# Reading an Antibody Interface on a DUF6894 Family Protein

The target is a DUF6894 family protein from *Shinella*.

Target sequence: MEHGTFARFAGPHRTQQAIEAPMTHYFFHIRSRSERIEDLEGGDFDTVNAAIAEARLAAREILADDLRKGQMDEARLFEIVDSGGRVVACLPFSDVLT

Starting antibody, VH and VL, each chain numbered sequentially from its first residue: VH: EVQLVESGGGLVQPGGSLRLSCAASGFTLRNNYIHWVRQAPGKGLEWVAYIMSLIDDTSYADSVKGRFTISADTSKNTAYLQMNSLRAEDTAVYYCARLNVIIIGGNNEDYWGQGTLVTVSS VL: DIQMTQSPSSLSASVGDRVTITCRASQSIDDALAWYQQKPGKAPKLLIYSADTLESGVPSRFSGSGSGTDFTLTISSLQPEDFATYYCQQYYNYPLTFGQGTKVEIK

Predicted starting complex, target first:
């Protein structure tokens, strides 16, 4: 299990908030048929759509890294989860290839 | 355009079996949560099951667990509901749907089929 | 399981009236609440999700409010095409559950 997988492939996601613009903390767990790889770090985003966009880039990097190792496993998704544990979005890795 | 088309409904005896189909077009079924929701005549809506084929994730309402099995053939872009040990209370219009309960890749659109009637009667 | 209770079960109103339907969850569901409209012989149609967000193509006379356990659907000026049954539905957790429905009849 790779600890911090999302963070290895994603960059900083904070904006410098002037005043009281909400940032929401999301976790980016990877799920497959057989396992769930937890994102223990997460990141802060203005909107869920911004979190999805960053997850898309991270998924592409993960798939590229897999290809360099002679693998291709696109049957995974990011579960994007808020601090209360609610899944607010999913991003299938197969969706990032198109 | 997105479409969901149910088929396979009909009249069946108690204890019998029936398989419903949900043919999807305009999107990749494998990458989406597909639900079955039913409505008994003159009654409200009851969620039955979902499948997320990409990761083989399924879930069932307690009322059907052990009797119904949801599955998919992703090469045909089609989901199925195998209904066994049917009872009179399973009589309903069965809808398949892509529900806007979580955002899939930034898509939050809701789509329903027109439904297929299942009648369980002696 | 989260129980969803709608009120009223039915109502009659005239064209132009303001109509309010309420929905109560048996536990907090944050804003994970949808409203559906269903006409006889048709599939349900999504009106509102996230408690207050209008689905694309839905007339602005429809609005939603609430969070936690108490939610409201409002039709600001009832139209003849609004004759239907309305359902709330929580998607906070599984099983997904619906309210029992509110039938809106035009006088």
């Amino acid at each position: 299990m790779e600890h911090g997988t999302f963070a290895r492939f994603a960059g900083p996601h904070r904006t410098q908030q002037a005043i009281e613009a909400p940032m929401t903390h999301y976790f980016f767990h990877i799920r497959s048929r057989s396992e769930r790889i937890e994102d223990l770090e997460g990141g802060d985003f203005d909107t869920v759509n911004a979190a999805i966009a960053e997850a898309r880039l991270a998924a592409r990097e993960i798939l590229a890294d897999d290809l360099r190792k002679g693998q291709m496993d696109e049957a995974r998704l990011f579960e994007i989860v808020d601090s209360g544990g609610r899944v607010v979005a999913c991003l299938p890795f197969s969706d990032v290839l198109t | 355009e997105v479409q969901l088309v149910e088929s396979g409904g009909g009249l069946v005896q108690p204890g019998g079996s029936l398989r419903l189909s949900c043919a999807a077009s305009g999107f990749t079924l494998r990458n989406n949560y597909i639900h079955w929701v039913r409505q008994a005549p003159g009654k409200g809506l009851e969620w039955v099951a979902y499948i997320m084929s990409l990761i083989d994730d399924t879930s069932y309402a307690d009322s059907v667990k052990g009797r119904f099995t949801i599955s998919a053939d992703t090469s045909k872009n089609t989901a199925y509901l195998q209904m066994n040990s049917l009872r009179a209370e399973d009589t309903a219009v069965y809808y398949c749907a892509r529900l806007n309960v979580i955002i899939i890749g930034g898509n939050n659109e809701d789509y329903w089929g027109q439904g297929t009637l299942v009648t369980v009667s002696s | 399981d989260i129980q969803m209770t709608q009120s009223p079960s039915s109502l009659s109103a005239s064209v132009g009236d303001r109509v309010t339907i309420t929905c109560r969850a048996s536990q907090s569901i944050d804003d994970a609440l949808a409203w559906y409209q269903q006409k006889p012989g048709k599939a349900p149609k999504l009106l509102i999700y996230s408690a207050d967000t209008l689905e694309s193509g839905v007339p602005s006379r429809f609005s939603g409010s609430g969070s936690g356990t108490d939610f409201t659907l409002t039709i600001s000026s009832l139209q003849p095409e609004d004759f239907a049954t309305y359902y709330c539905q929580q998607y906070y957790n599984y099983p997904l559950t619906f309210g029992q429905g509110t039938k809106v009849e035009i006088k």

The structures here are computed models, and each outcome is a comparison of predicted interfaces, not a measurement of affinity.

## CDR-H2 and CDR-H1, facing R31 and C90

Q: The first variant swaps a charged residue in CDR-H2 of the starting design for an aromatic one, VH D57F. What happens?

A: Predicted affinity falls sharply, so the starting design remains the current lead. In that design, D57 forms a salt bridge with the target's R31. With F57, the model no longer settles on a reliable placement. Phenylalanine carries no charge to pair with the arginine, which probably accounts for much of the loss.

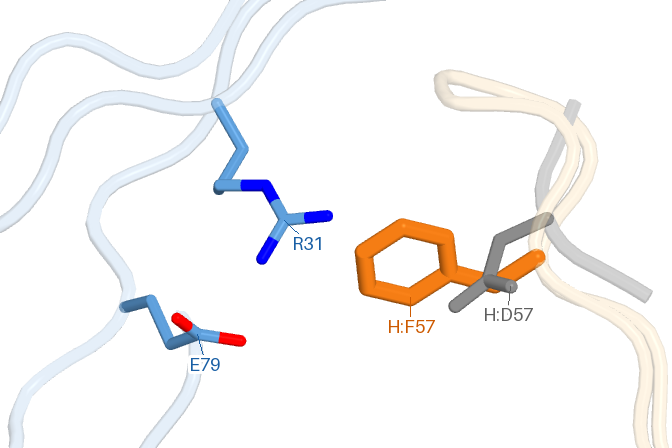
Close-up of VH D57F, with the old side chain gray, the new one orange and the target's R31 and E79 blue. Here and below, any dashes link polar atoms that lie close in one sampled model; the discussion ignores those that don't recur across predictions.

Q: In CDR-H1, Y33 rests against the target's C90. What does VH Y33M do?

A: The swap is predicted to impair binding, and Y33 stays. M33 makes no lasting contact with the target, so the tyrosine's contact with C90 disappears. Methionine lacks the broad aromatic ring, and that may be why it fails to replace the contact.

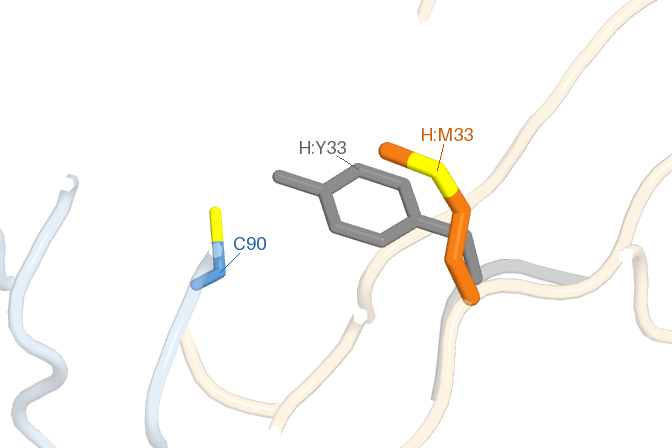
Close-up of VH Y33M, showing the old and new side chains beside the target's C90.

## CDR-H3, along the V87 to D95 stretch

Q: I102 sits in CDR-H3 and also touches C90. What is the effect of VH I102M?

A: The predicted effect is positive, and I102M becomes part of the current lead. Where I102 touches only C90, M102 contacts the target's V87, A89 and C90. Next to it, I103 adds a backbone-to-backbone hydrogen bond with V88 to the one it already has with C90. Methionine's longer, flexible and still nonpolar side chain plausibly helps it cover more of this surface.

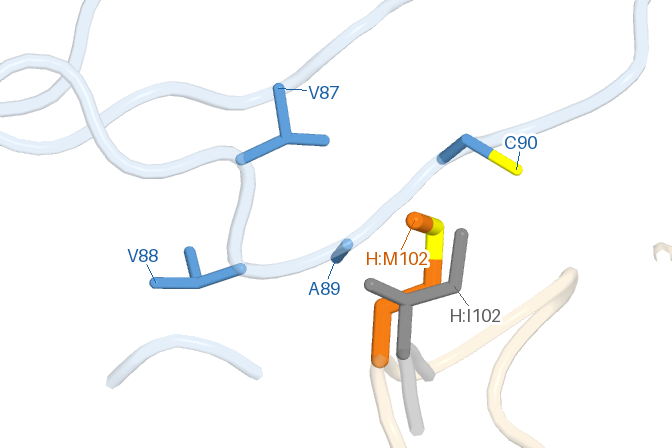
Close-up of VH I102M, with the target's V87, V88, A89 and C90 drawn.

Q: G105, further along CDR-H3, has no side chain and meets C90 through a backbone hydrogen bond. What does VH G105L do?

A: Computed binding goes down, and the lead keeps its glycine. L105 does reach the target's I52, C90 and L91, but the backbone bond with C90 is lost, and I103 gives up its own contacts with I52 and A89. Leucine's bulk probably disturbs the neighboring contacts more than its new ones repay.

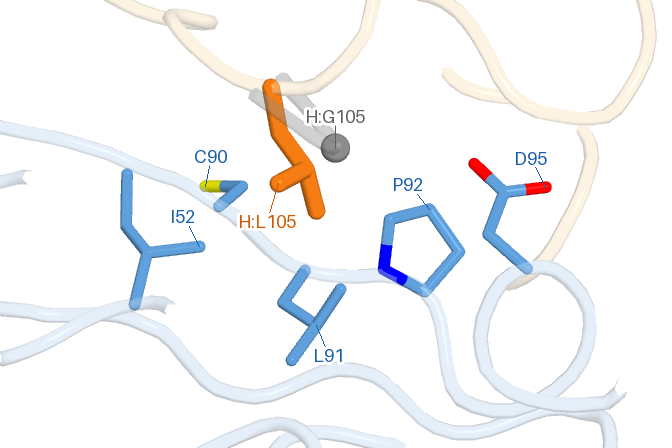
Close-up of VH G105L, with the target's I52, C90, L91, P92 and D95 drawn.

Q: What if the same glycine takes a small polar side chain instead, VH G105S?

A: This variant brings a predicted gain and becomes the current lead, now carrying both M102 and S105. S105 keeps the backbone hydrogen bond with C90, then adds a hydrogen bond to the target's D95 and contact with that residue. I104 loses its contact with P92 along the way. Serine is small and can hydrogen-bond to an acidic residue, a likely reason it suits this spot.

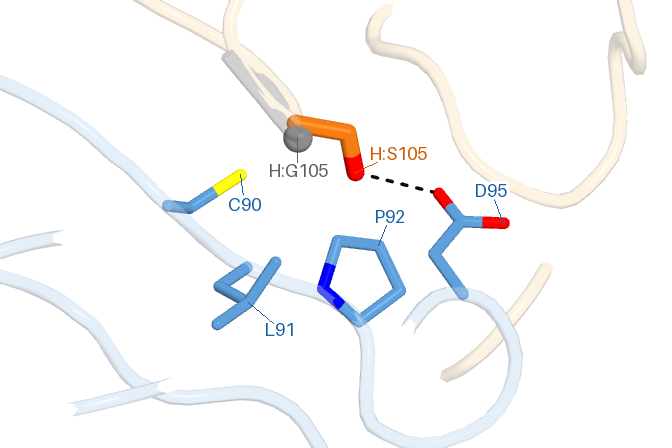
Close-up of VH G105S, with the target's C90, L91, P92 and D95 drawn.

## CDR-L3 beside R86, and the center of CDR-H3

Q: On the light chain, Y92 in CDR-L3 only grazes the target's G84 and R86. What does VL Y92E do?

A: The predicted effect is close to nil, and the lead is unchanged. E92 forms a salt bridge with R86, a sensible pairing of opposite charges. Elsewhere, VL D30 comes near the target's D82, which has the same charge, and VH M102 loses its contact with A89. These changes may roughly cancel the new attraction.

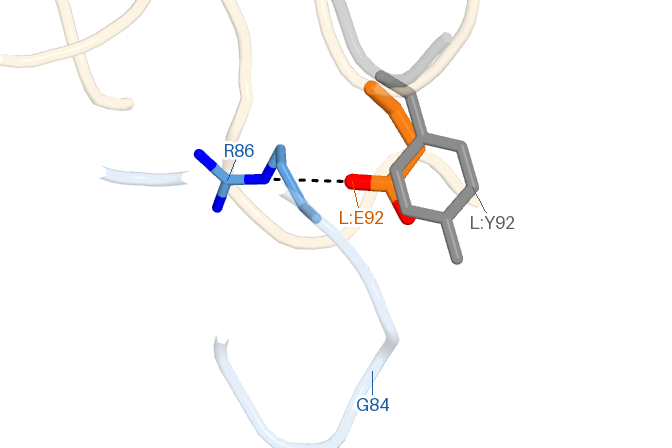
Close-up of VL Y92E, with the target's G84 and R86 drawn.

Q: Back in CDR-H3, I104 lies against C90. What follows from VH I104E?

A: There is a large predicted loss, and I104 is retained. E104 has only slight contact with C90 and L91. The disturbance spreads: VH N31 loses its contact with P92 and its hydrogen bond to D95, while VH L54 loses L77. A charged side chain is probably a poor substitute for a greasy one against this largely nonpolar patch.

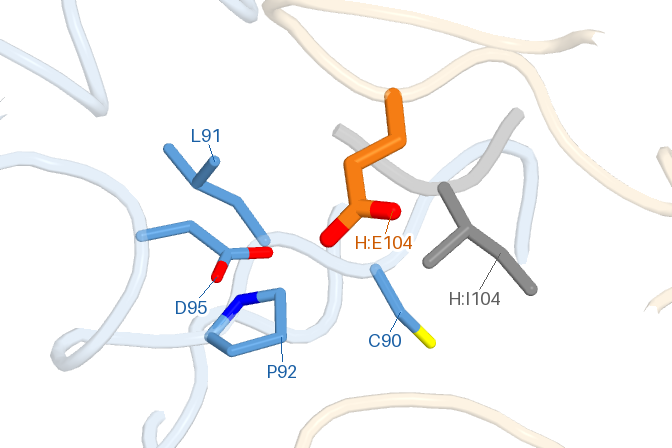
Close-up of VH I104E, with the target's C90, L91, P92 and D95 drawn.

Q: I103 touches the target's I52 and A89, and its backbone bonds with V88 and C90. What does VH I103Y change?

A: Predicted affinity drops heavily, so the isoleucine stays. Y103 keeps the backbone bond with C90 but loses the one with V88, along with both side-chain contacts. VH Y33 gains contact with C90, though N31 and L54 lose some of theirs. Tyrosine is larger and more polar, and it probably does not fit where isoleucine does.

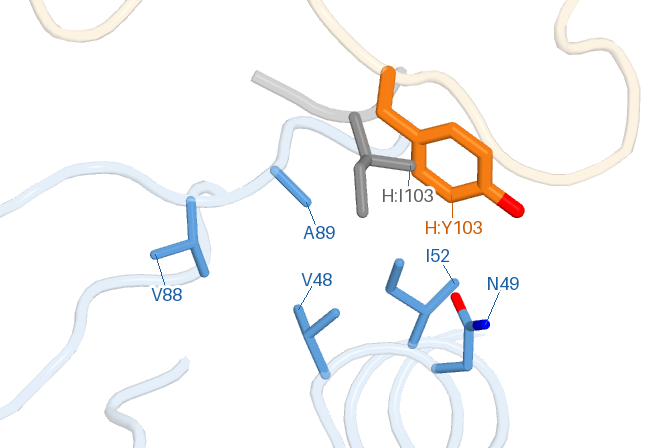
Close-up of VH I103Y, with the target's V48, N49, I52, V88 and A89 drawn.

## CDR-H1, near P92, S94 and D95

Q: N31 touches P92 and D95 and hydrogen-bonds to S94 and D95. What does VH N31Y do?

A: Computed binding falls by a wide margin, and the lead does not change. The model also places the antibody elsewhere on the target, where Y31 touches F28, D39, F45 and E54 and hydrogen-bonds to D39 and to the backbone of G43. With the whole placement altered, the contacts cannot show what the tyrosine would do at the original site.

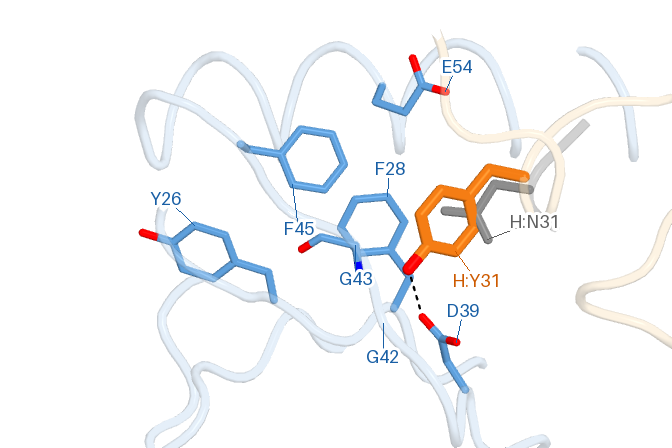
Close-up of VH N31Y, the old binder laid onto the new pose, with the target's Y26, F28, D39, G42, G43, F45 and E54 drawn.

Q: What about a positive charge at this position, VH N31K?

A: This swap, too, is predicted to impair binding severely, and N31 remains. K31 still touches P92 and D95 and gains a salt bridge with D95, but the hydrogen bonds to S94 and D95 are gone. Losing them may matter, yet the contacts do not fully explain so large a fall.

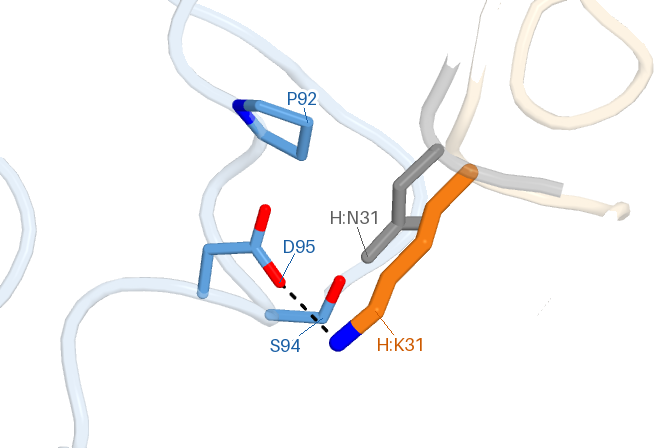
Close-up of VH N31K, with the target's P92, S94 and D95 drawn.

## CDR-H2, over A75, L77 and R31

Q: L54 touches the target's A75, L77 and P92. What does its close relative do, in VH L54I?

A: The predicted effect is negative, and the leucine is kept. I54 holds on to A75 alone, and the salt bridge between VH R30 and the target's E74 also disappears. The two side chains are equally greasy but branch differently, so shape seems to matter here.

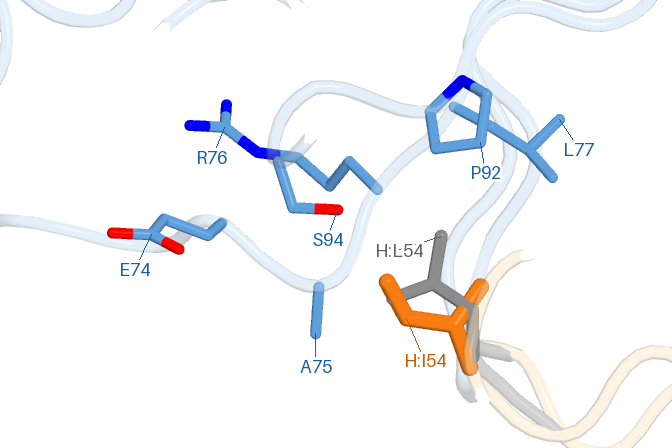
Close-up of VH L54I, with the target's E74, A75, R76, L77, P92 and S94 drawn.

Q: Its neighbor I55 contacts R31, S32 and L77. What does VH I55N do?

A: The variant suffers a large predicted loss, leaving the lead as it was. No trustworthy placement of the antibody emerges, so there are no new contacts to interpret. Asparagine is polar and probably makes a weak replacement for isoleucine's nonpolar contact with L77.

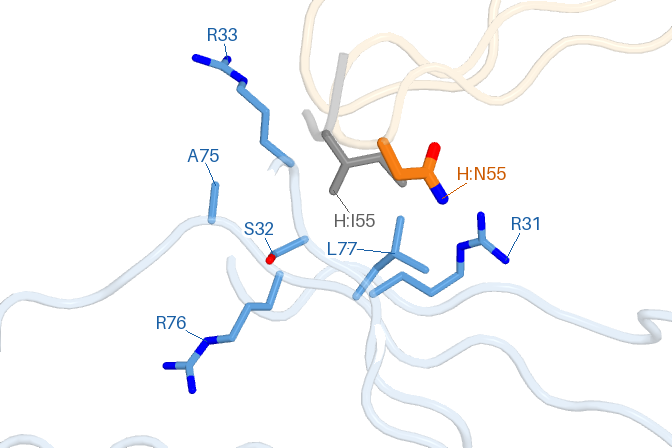
Close-up of VH I55N, with the target's R31, S32, R33, A75, R76 and L77 drawn.

## Y33, D57 and Y92 with other side chains

Q: In the current lead, Y33 makes only light contact with R31 and C90. What does a larger aromatic do, VH Y33W?

A: Computed binding goes down, and Y33 holds its place. W33 itself gains contact with L77 and C90, but VH I104 loses its contact with C90. The larger ring system may be crowding its neighbor, so more contact at one position need not help the whole.

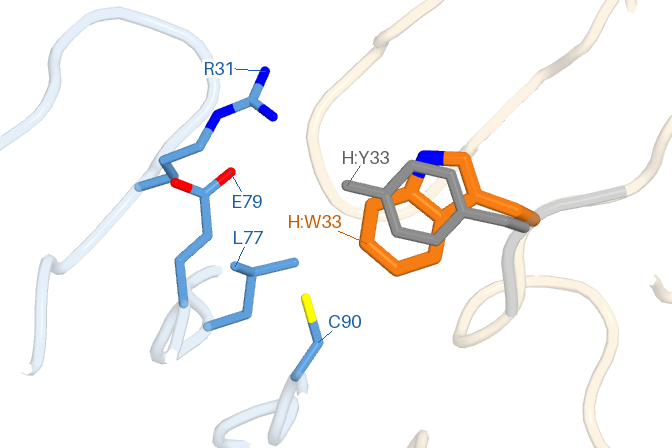
Close-up of VH Y33W, with the target's R31, L77, E79 and C90 drawn.

Q: D57 is still paired with the target's R31. What does VH D57Y do?

A: Predicted affinity falls steeply, and the aspartate stays. As with phenylalanine, the model finds no dependable placement. Tyrosine's hydroxyl is polar but brings no negative charge, so it probably cannot stand in for the salt bridge.

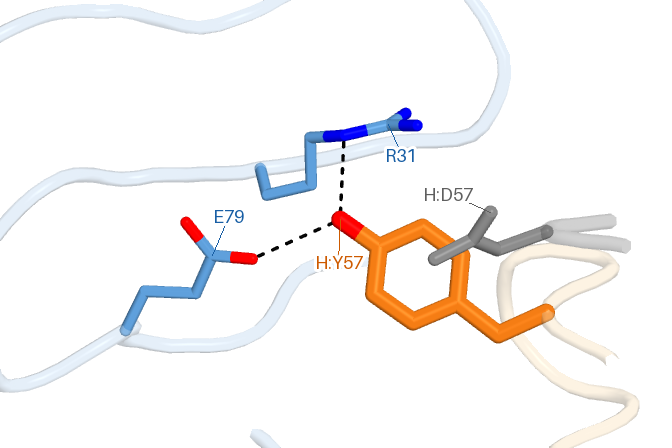
Close-up of VH D57Y, with the target's R31 and E79 drawn.

Q: On the light chain, what does VL Y92K do next to R86?

A: Little changes in the prediction, and the lead retains Y92. K92 makes firmer contact with R86 than the tyrosine does, but both side chains are positively charged, which may offset any benefit.

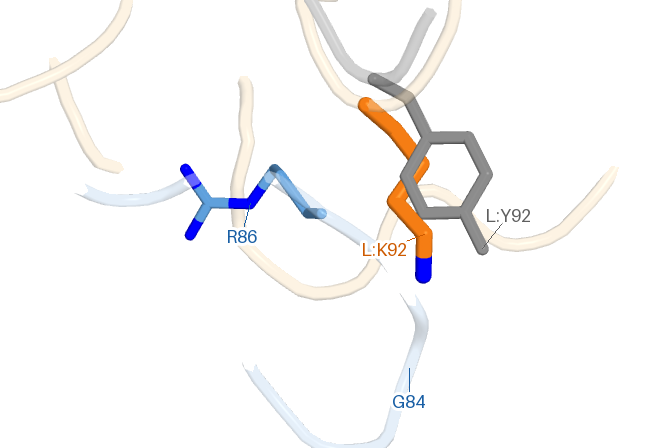
Close-up of VL Y92K, with the target's G84 and R86 drawn.

## The far end of CDR-H3, and I55

Q: N108 has no lasting contact with the target. What does VH N108S do?

A: Predicted binding is about level, and the swap is not adopted. S108 makes no lasting contact either, which fits the flat result. Elsewhere, VL Y92 gains contact with R86 and VH M52 loses L77.

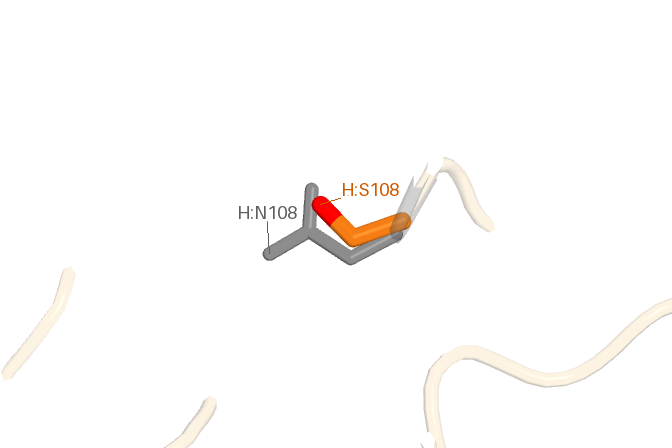
Close-up of VH N108S, where no target residue is close enough to be drawn.

Q: What happens when I55 becomes a longer nonpolar residue, VH I55M?

A: The swap is predicted to impair binding, and I55 stays in the lead. M55 keeps R31, S32 and L77 and adds R76, but VH M52 and L54 both lose L77, and VH R30 comes close to the target's R33, a like charge. The longer side chain may be unsettling its neighbors.

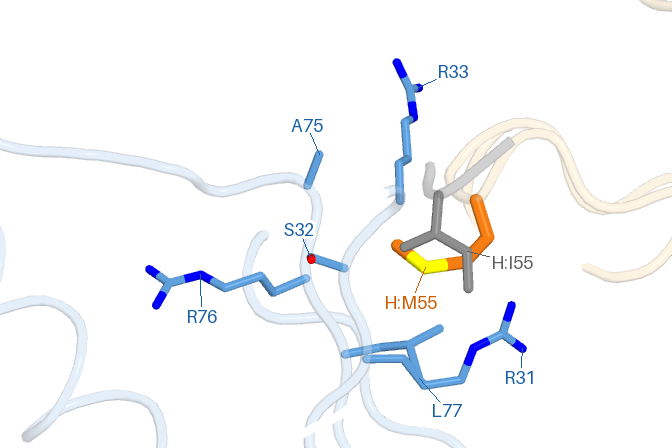
Close-up of VH I55M, with the target's R31, S32, R33, A75, R76 and L77 drawn.

## The whole interface

The best design overall carries two swaps, VH I102M and G105S, and its predicted improvement over the start is large.

Final antibody, VH and VL: VH: EVQLVESGGGLVQPGGSLRLSCAASGFTLRNNYIHWVRQAPGKGLEWVAYIMSLIDDTSYADSVKGRFTISADTSKNTAYLQMNSLRAEDTAVYYCARLNVMIISGNNEDYWGQGTLVTVSS VL: DIQMTQSPSSLSASVGDRVTITCRASQSIDDALAWYQQKPGKAPKLLIYSADTLESGVPSRFSGSGSGTDFTLTISSLQPEDFATYYCQQYYNYPLTFGQGTKVEIK

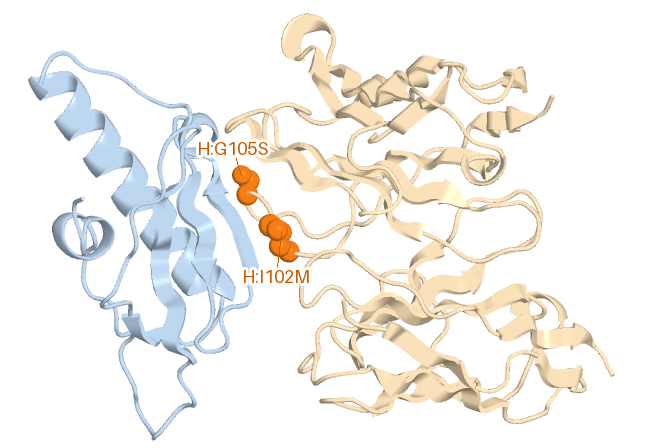
The whole final complex, with the target pale blue, the binder pale orange and the side chains that differ from the start shown as orange spheres.

## What this target wants from a binder

The predictions favor a heavy chain that covers the target's nonpolar strand from V87 to P92 and pairs with the charged residues around it. In CDR-H3, position 102 favors a long, flexible nonpolar side chain. Positions 103 and 104 favor isoleucine over the one alternative tried at each, tyrosine and glutamate. Position 105 favors something small: serine adds a bond to D95, while leucine costs the backbone bond with C90.

In CDR-H2, D57 looks hard to replace with an aromatic residue, since R31 calls for a negative charge. L54 and I55 favor their present nonpolar shapes, as even close relatives fare worse. In CDR-H1, N31 and Y33 outrank both alternatives tried at each, though the contacts only partly explain why.

VL position 92 and VH position 108 look tolerant, with little predicted effect from the swaps tried. The things to avoid are a charge against C90, lost charge opposite R31, and extra bulk that gains contacts of its own while loosening those of its neighbors.